Substitutions in a minibinder against a Haemophilus Sel1 repeat

The target is a Sel1 repeat from Haemophilus: MRFTKTLFTTALLGASIFSFQSTAWADTLEQQFQQGSEATTRGDYQTTFKFLLPLAEQGNAEAQLMLGVMYARGIGVKQDDFEAVKWYRQAAEQGYANAQAILGFSYLLGQSGVQVNKSLAKEWFGKACDNGDQNGCEYYGKLNRGEL

The starting design is a 73-residue minibinder: QKLSSKARKIFRRYVQRVADAVFKILEGEVALALADDDDSEELEEILEEFEEELEELFGDDDEIKKILKALAQ

Co-folded model of the target and the binder:
Amino acid sequence: MRFTKTLFTTALLGASIFSFQSTAWADTLEQQFQQGSEATTRGDYQTTFKFLLPLAEQGNAEAQLMLGVMYARGIGVKQDDFEAVKWYRQAAEQGYANAQAILGFSYLLGQSGVQVNKSLAKEWFGKACDNGDQNGCEYYGKLNRGEL
Amino acid sequence: QKLSSKARKIFRRYVQRVADAVFKILEGEVALALADDDDSEELEEILEEFEEELEELFGDDDEIKKILKALAQ
Repeated sequence: MRFTKTLFTTALLGASIFSFQSTAWADTLEQQFQQGSEATTRGDYQTTFKFLLPLAEQGNAEAQLMLGVMYARGIGVKQDDFEAVKWYRQAAEQGYANAQAILGFSYLLGQSGVQVNKSLAKEWFGKACDNGDQNGCEYYGKLNRGEL
Repeated sequence: QKLSSKARKIFRRYVQRVADAVFKILEGEVALALADDDDSEELEEILEEFEEELEELFGDDDEIKKILKALAQ
């Protein structure tokens, strides 16, 4: 009886708290975005990474691309090609054309922790082209014609 | 759960500019890979064009300039 009343009271308060937390969460998220933007402006890329990571983990393809770039070049984090290709692939598998083109280049050049594989490069460039990336179209064509 | 509509548009535009910079670097690396190693004038021209394109596209954006400096290392 006490345990059941406690759960009921907690659920009712949780609904009220959830409503206020949802509003406060939206404001906090906007404040965190502004703080991340300001950190990027001043070159504090470790702080930039801190604000991008939760977005990327939640499936935001743009944030995943940004983490891929940061790991590939050691911006705000220690350079790590394995992490770079991992984040690029997650964004690319969501259909983000820019990430698909970057994976195409990665396989074409043997960068970001992968070995040269022109067949995989052509496949990713083709997907990028289908999703509107002009580099994808251009490099798919070049590979198809044997020019690379 | 989501950024505001305004913040998400700003973020997407910023990420697109970063992606454009990365593409220019990658295109330059392909051009260098295809260039004749013995033709120093060709190599120098590729590098000069690369630097000029980056400045034209991103020279008025201090945030992107800082990222470009990090990307170029």

Every structure and every effect on binding described here is a computed prediction, not a measurement.

1. The starting design is the first reference, and this candidate changes it with Phe23Leu and Ile67Val. In binder helix 1, Phe23 rests against target Asn98, Ala101, Ile102, Phe105, Asp133 and Asn135; in helix 3, Ile67 meets target Tyr45. The predicted effect is neutral, so the reference stays. The binder shifts, Leu23 keeps all but Asp133 and Asn135, and Val67 has no stable partner. Leucine seems to preserve the packing that matters here.

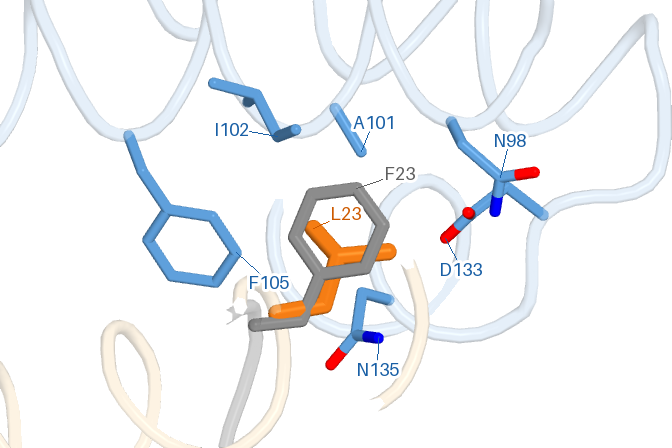
Phe23Leu (old side chain gray, new orange) with target Asn98, Ala101, Ile102 and Phe105 (blue), the old binder overlaid on the new pose. Dashes in these pictures mark polar contacts in a single prediction; the text goes by what most predictions agree on, which may be fewer bonds.

2. Next come Gln1Met, Glu27Thr and Lys66Leu. Gln1 grazes target Leu29 and Gln58, Glu27 grazes target Phe105, Asn135 and Tyr139, and Lys66 lies against target Thr41, hydrogen-bonding to its backbone. The predicted effect is strongly negative. The binder cannot be placed reliably, leaving no contacts to explain why.

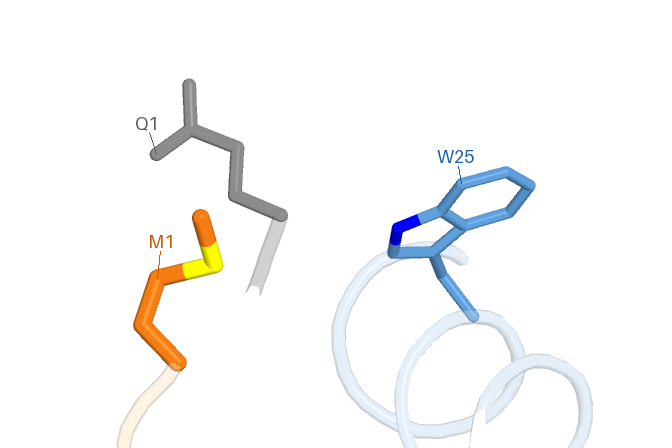
Gln1Met near target Trp25, with the candidate overlaid on the reference pose.

3. Tyr14Gly and Val15Trp alter neighbors in helix 1, where Tyr14 touches target Thr40 and Val15 sits against target Glu62 and Met66. Together they have a large negative predicted effect, and no dependable pose emerges. Glycine may weaken the helix, while tryptophan may be too large for the site.

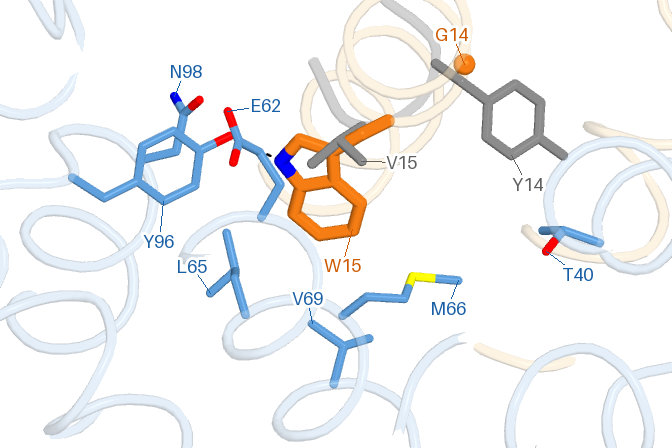
Tyr14Gly and Val15Trp with target Thr40, Glu62, Leu65 and Met66.

4. This candidate combines Asp37Glu in helix 2 with Asp61Glu and Lys66Glu in helix 3. Of the old residues, only Lys66 has a steady partner, target Thr41. The predicted effect is strongly positive, and the candidate becomes the reference. None of the new glutamates holds a stable contact, but the binder moves and helix 2 engages: Glu51 forms a salt bridge with target Arg73, Leu54 meets target Val69, and Phe58 meets target Tyr45. Binder Ile10 and Leu71 lose their packing. Recruiting helix 2 probably explains the gain, though no single substitution can be credited.

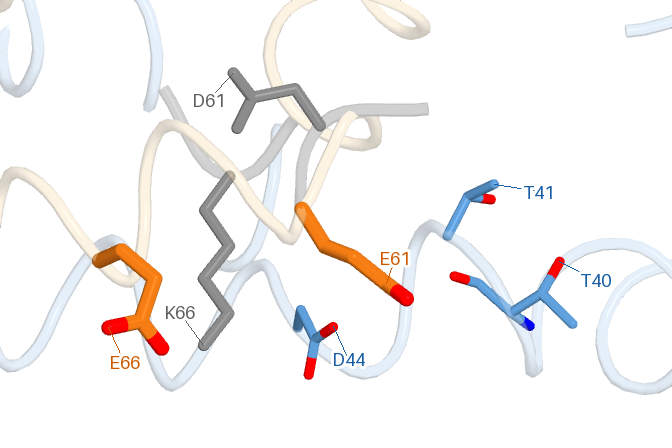
Lys66Glu and Asp61Glu near target Thr40, Thr41 and Asp44, with the old binder overlaid on the new pose.

5. Ala19Val and Glu27Lys both fall in helix 1. Ala19 touches target Asn98, while Glu27 lies against target Phe105 and Tyr139, near the like-charged target Glu138. With a positive predicted effect, both substitutions join the reference. Val19 adds target Leu65, and Lys27 keeps Tyr139, hydrogen-bonds to target Asn135 and forms a salt bridge with Glu138. Turning repulsion into attraction is a plausible reason, but the added packing and an accompanying shift in pose may contribute.

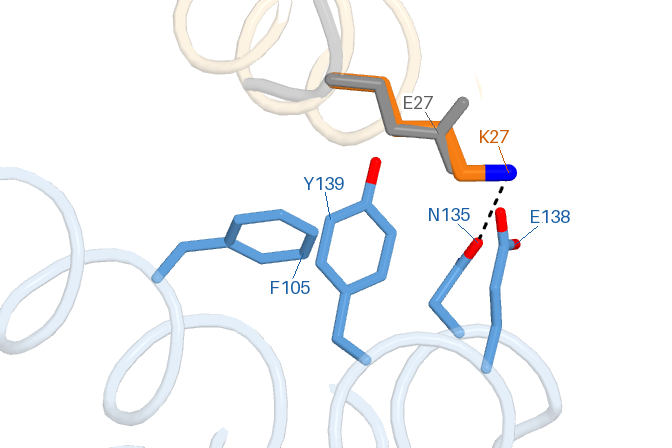
Glu27Lys with target Phe105, Asn135, Glu138 and Tyr139.

6. In helix 3, Leu68Lys replaces a leucine resting on target Phe51, and Leu71Gln replaces one that only brushes it. The predicted effect is positive, making this the new reference. Lys68 still lies against Phe51, as lysine's long hydrocarbon stem allows, and Gln71 has no lasting partner. The contacts do not explain the gain; polar side chains may simply suit these positions.

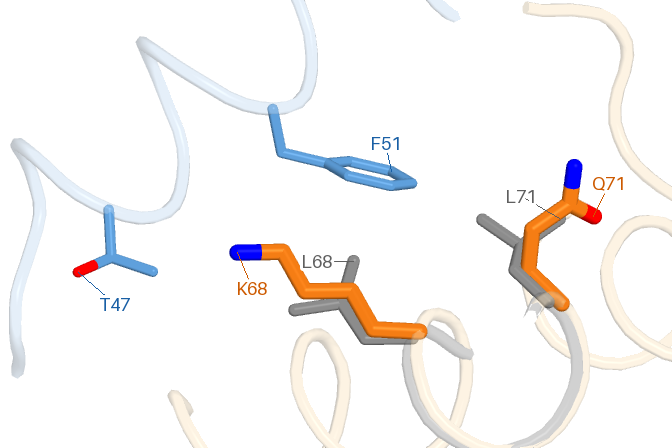
Leu68Lys and Leu71Gln with target Thr47 and Phe51.

7. Val19Pro and Leu26Pro change helix 1 where Val19 meets target Leu65 and Asn98 and Leu26 meets target Phe105. Their predicted effect is strongly negative, with no trustworthy placement of the binder. Proline lacks the backbone amide hydrogen that a helix relies on, so these substitutions probably distort helix 1.

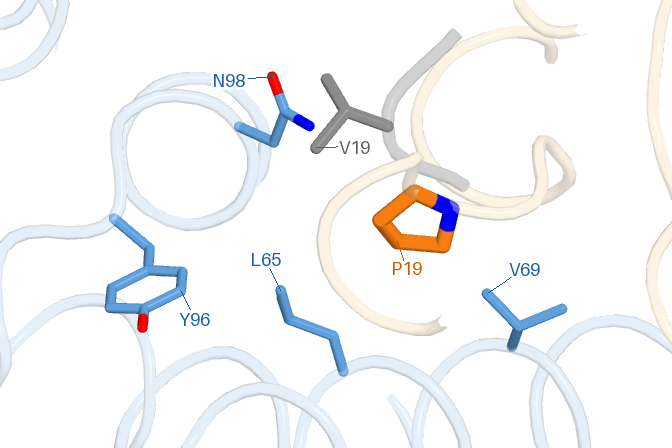
Val19Pro with target Leu65, Val69, Tyr96 and Asn98.

8. This candidate carries Phe23Met, Leu26Ala and Phe58Leu. Phe23 and Leu26 share target Phe105, while Phe58 now sits among target Tyr45, Met66, Val69, Met70 and Ile75. The predicted effect is neutral, and the reference is unchanged. Met23 gives up target Ile102 and Asp133, Ala26 keeps Phe105, and Leu58 loses only Val69; binder Glu29 gains target Leu109. Smaller hydrophobic side chains apparently cover enough of the same surface.

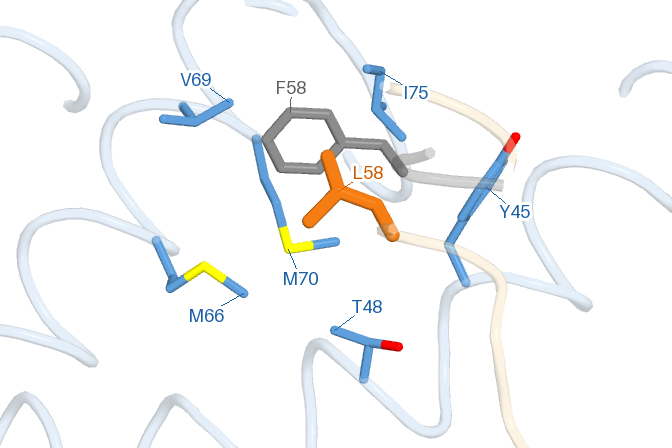
Phe58Leu with target Tyr45, Thr48, Met66, Val69, Met70 and Ile75.

9. Val18Ile lengthens a side chain touching target Met66, and Ile64Val shortens one touching target Thr47, Thr48 and Phe51. The predicted effect is negligible, and neither is kept. Both residues retain their partners, and binder Phe11 gains Met66, suggesting that these sites tolerate small changes in size.

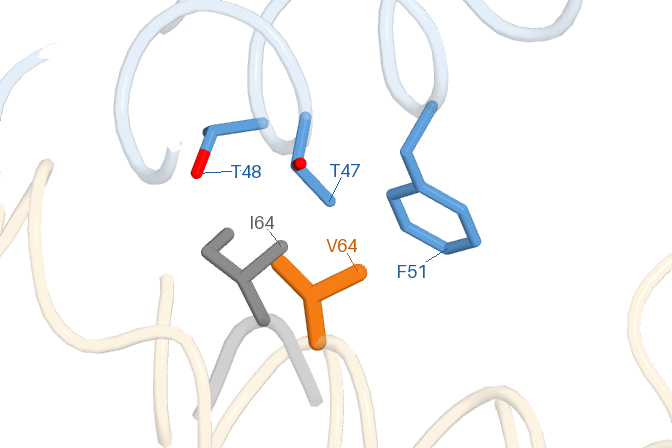
Ile64Val with target Thr47, Thr48 and Phe51.

10. Helix 2 receives Glu51Lys and Glu55Ala. Glu51 forms a salt bridge with target Arg73, and Glu55 leans on target Ile75. The pair is neutral in predicted effect, so the reference stands. Lys51 now puts a positive charge near Arg73, while Ala55 still reaches Ile75. The salt bridge may be worth little, as is common for charges exposed to water.

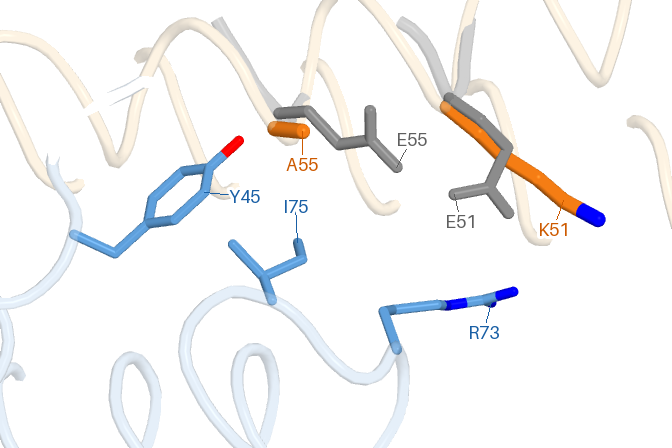
Glu51Lys and Glu55Ala with target Tyr45, Arg73 and Ile75.

11. Ile25Gln changes a residue that skims target Arg73, and Ile64Phe changes one set against target Thr47, Thr48 and Phe51. Here the predicted effect is negative. Gln25 just reaches target Gln111, and Phe64 keeps the old partners. Some packing appears elsewhere, but binder Phe11 loses Phe51, Glu29 loses its salt bridge to Arg73, and Glu55 leaves target Ile75. The larger ring may displace its neighbors, or glutamine may weaken the binder's own packing.

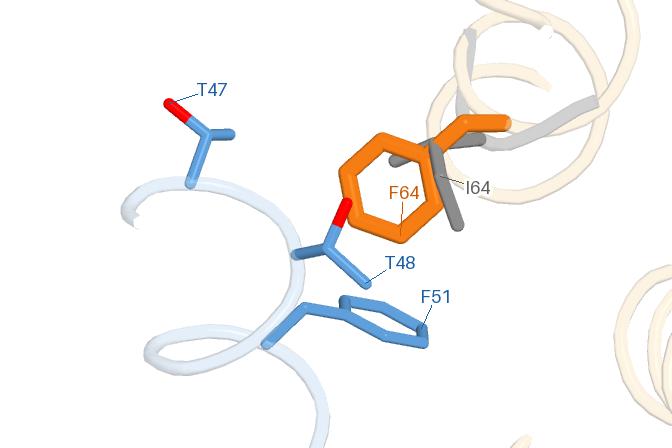
Ile64Phe with target Thr47, Thr48 and Phe51.

12. Phe58Gly comes with Lys68Leu. Phe58 occupies the hydrophobic patch around target Tyr45, Met70 and Ile75, and Lys68 touches target Phe51. The predicted effect is large and negative. Neither new residue holds a contact, the binder shifts, and its Leu3, Tyr14 and Glu51 lose partners too. Since leucine is tolerated at position 58, the likely cause is that glycine empties the patch or loosens helix 2, although Lys68Leu may share the blame.

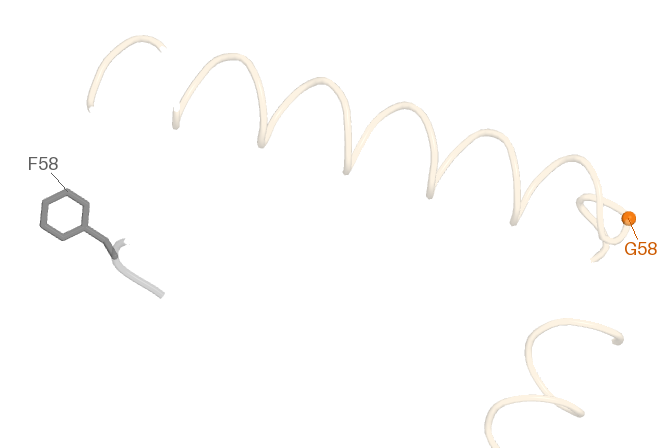
Phe58Gly, with the old binder overlaid on the new pose.

13. Gln1Tyr, Val18Phe and Val22Phe introduce aromatic rings. Gln1 lightly touches target Leu55 and Gln58, Val18 meets target Met66, and Val22 meets target Val69 and Ile102. The predicted effect proves strongly negative. Each ring finds contacts: Tyr1 lies on target Pro54 and Leu55, Phe18 adds Val69, and Phe22 adds target Arg73. However, binder Val19, Leu54 and Ile64 lose target Leu65, Val69 and Thr48, respectively. Bulk at the center may prop the surfaces apart, so extra local contacts need not mean a better fit.

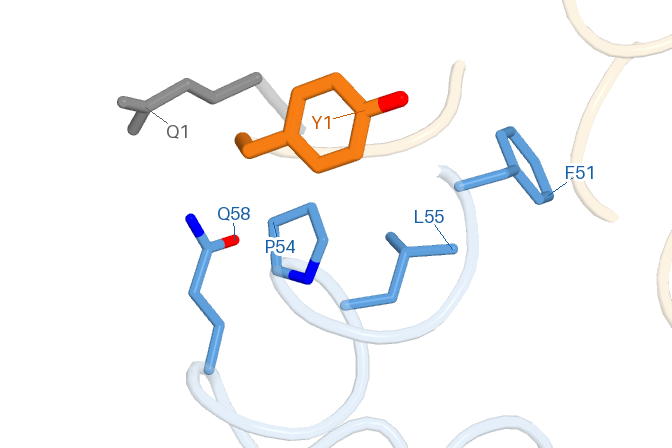
Gln1Tyr with target Phe51, Pro54, Leu55 and Gln58, the old binder overlaid on the new pose.

14. Val15Leu and Val18Trp replace valines that share target Met66, with Val15 also touching target Glu62. A strongly negative predicted effect follows. Leu15 adds target Leu65 and Trp18 reaches target Tyr45 and Met70, but the pose changes and contacts rearrange along the start of the binder. Tryptophan may be crowding the patch used by binder Phe58. This fits a size limit at position 18, though Val15Leu is never tested separately.

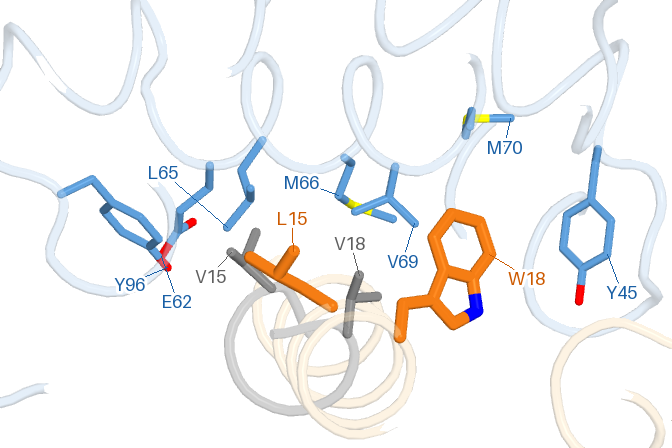
Val15Leu and Val18Trp with target Tyr45, Glu62, Leu65, Met66 and Met70.

15. This candidate pairs Glu29Asp with Glu55Leu. Glu29 forms a salt bridge with target Arg73 and a hydrogen bond with target Gln111; Glu55 touches target Ile75. The predicted effect is neutral, and neither is carried forward. Asp29 keeps Gln111, touches target Leu109 and switches its salt bridge to target Arg2, while Leu55 adds target Tyr45. The new interactions seem roughly equivalent to the old.

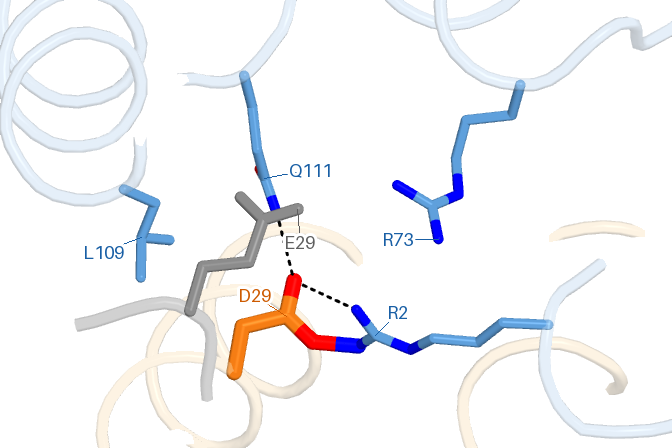
Glu29Asp with target Arg2, Arg73, Leu109 and Gln111.

16. Val19Phe and Lys27Phe revisit helix 1. Val19 sits against target Leu65 and Asn98, and Lys27 engages target Asn135, Glu138 and Tyr139. The predicted effect is strongly negative, and the binder's position becomes uncertain. Phenylalanine may overfill a site that accepts alanine or valine, and at position 27 it cannot supply lysine's polar bonds.

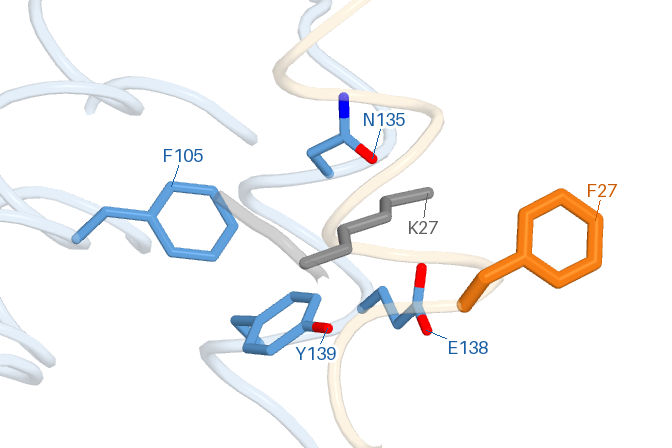
Lys27Phe with target Phe105, Asn135, Glu138 and Tyr139, the candidate overlaid on the reference pose.

17. Leu34Glu alters a residue that grazes target Leu148, and Glu55Trp alters the one leaning on target Ile75. Their predicted effect is neutral, leaving the reference in place. Glu34 brushes target Glu147 and Leu148, and Trp55 spreads over target Tyr45, Gly74 and Ile75. With alanine, leucine and tryptophan all tolerated, position 55 probably has room to spare and contributes little.

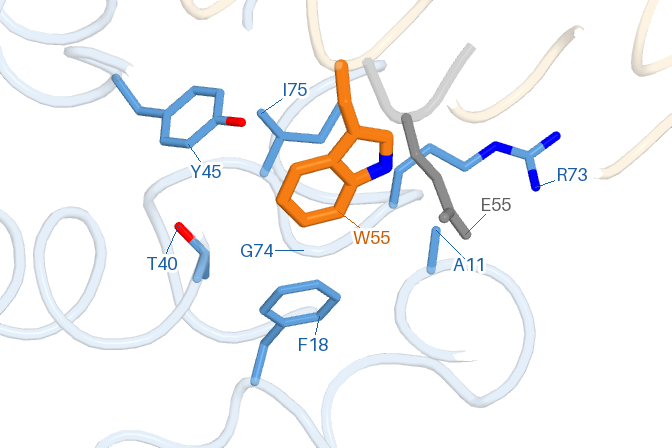
Glu55Trp with target Tyr45, Arg73, Gly74 and Ile75.

18. Arg12Trp, Glu29Gln and Val30Lys arrive together. Arg12 and Glu29 form salt bridges with target Glu62 and Arg73, respectively, and Val30 nestles among target Phe105, Leu109 and Tyr139. The predicted effect is strongly negative, and no reliable pose is found. Placing a charge in a hydrophobic site while removing salt bridges is a plausible cause, but the contributions cannot be separated.

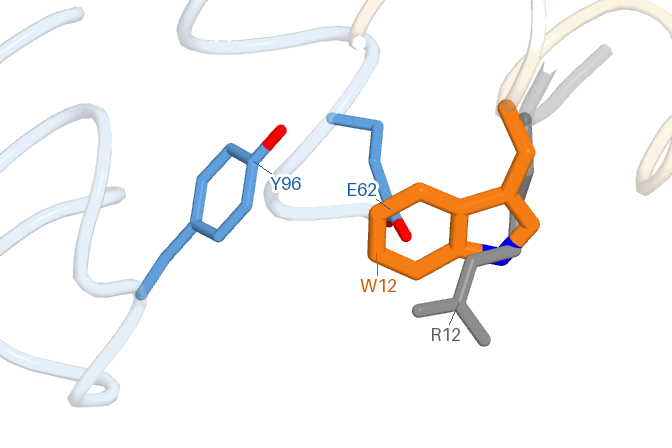
Arg12Trp with target Glu62 and Tyr96, the candidate overlaid on the reference pose.

The best design overall is candidate 6: QKLSSKARKIFRRYVQRVVDAVFKILKGEVALALADEDDSEELEEILEEFEEELEELFGDEDEIKEIKKAQAQ

It carries Ala19Val, Glu27Lys, Asp37Glu, Asp61Glu, Lys66Glu, Leu68Lys and Leu71Gln. Relative to the start, their combined predicted effect is strongly positive, and the interface is modelled with confidence.

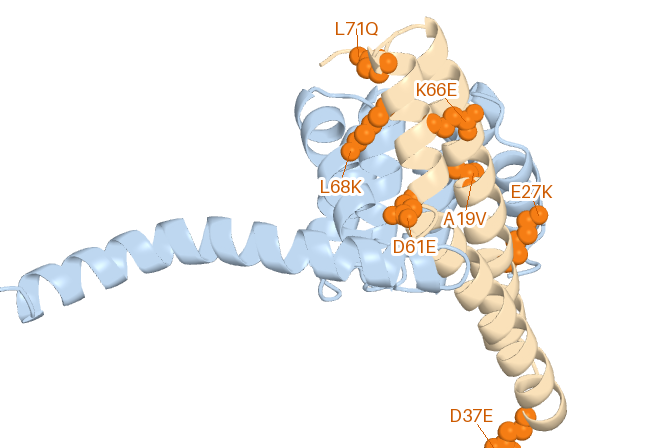
The final complex, with the target pale blue, the binder pale orange and side chains that differ from the start as orange spheres.

The predictions favor a binder that lays a hydrophobic face of helix 1 along the target. Binder Phe11 covers target Phe51, Leu52 and Ala63. Compact side chains such as valine at binder positions 15, 18, 19 and 22 fit against target Leu65, Met66, Val69 and Ile102. Binder positions 23, 26 and 30 surround target Phe105, with phenylalanine, leucine or methionine acceptable at 23. Helix 2 appears to need a substantial hydrophobic residue at 58, phenylalanine or leucine, for the patch around target Tyr45, Met70 and Ile75. In helix 3, isoleucine or valine at 64 suits target Thr47, Thr48 and Phe51.

Around this core, the favored design has lysine at 27 facing target Glu138, arginines at 8 and 12 facing target Glu62, an acidic residue at 29, and polar residues at 66, 68 and 71. Binder positions 34, 51 and 55 look permissive. The predictions disfavor candidates with proline or glycine in the contacting helices, aromatic bulk at 15, 18, 19, 22 or 64, or lysine at 30. Because every candidate combines substitutions, each of these preferences remains an inference.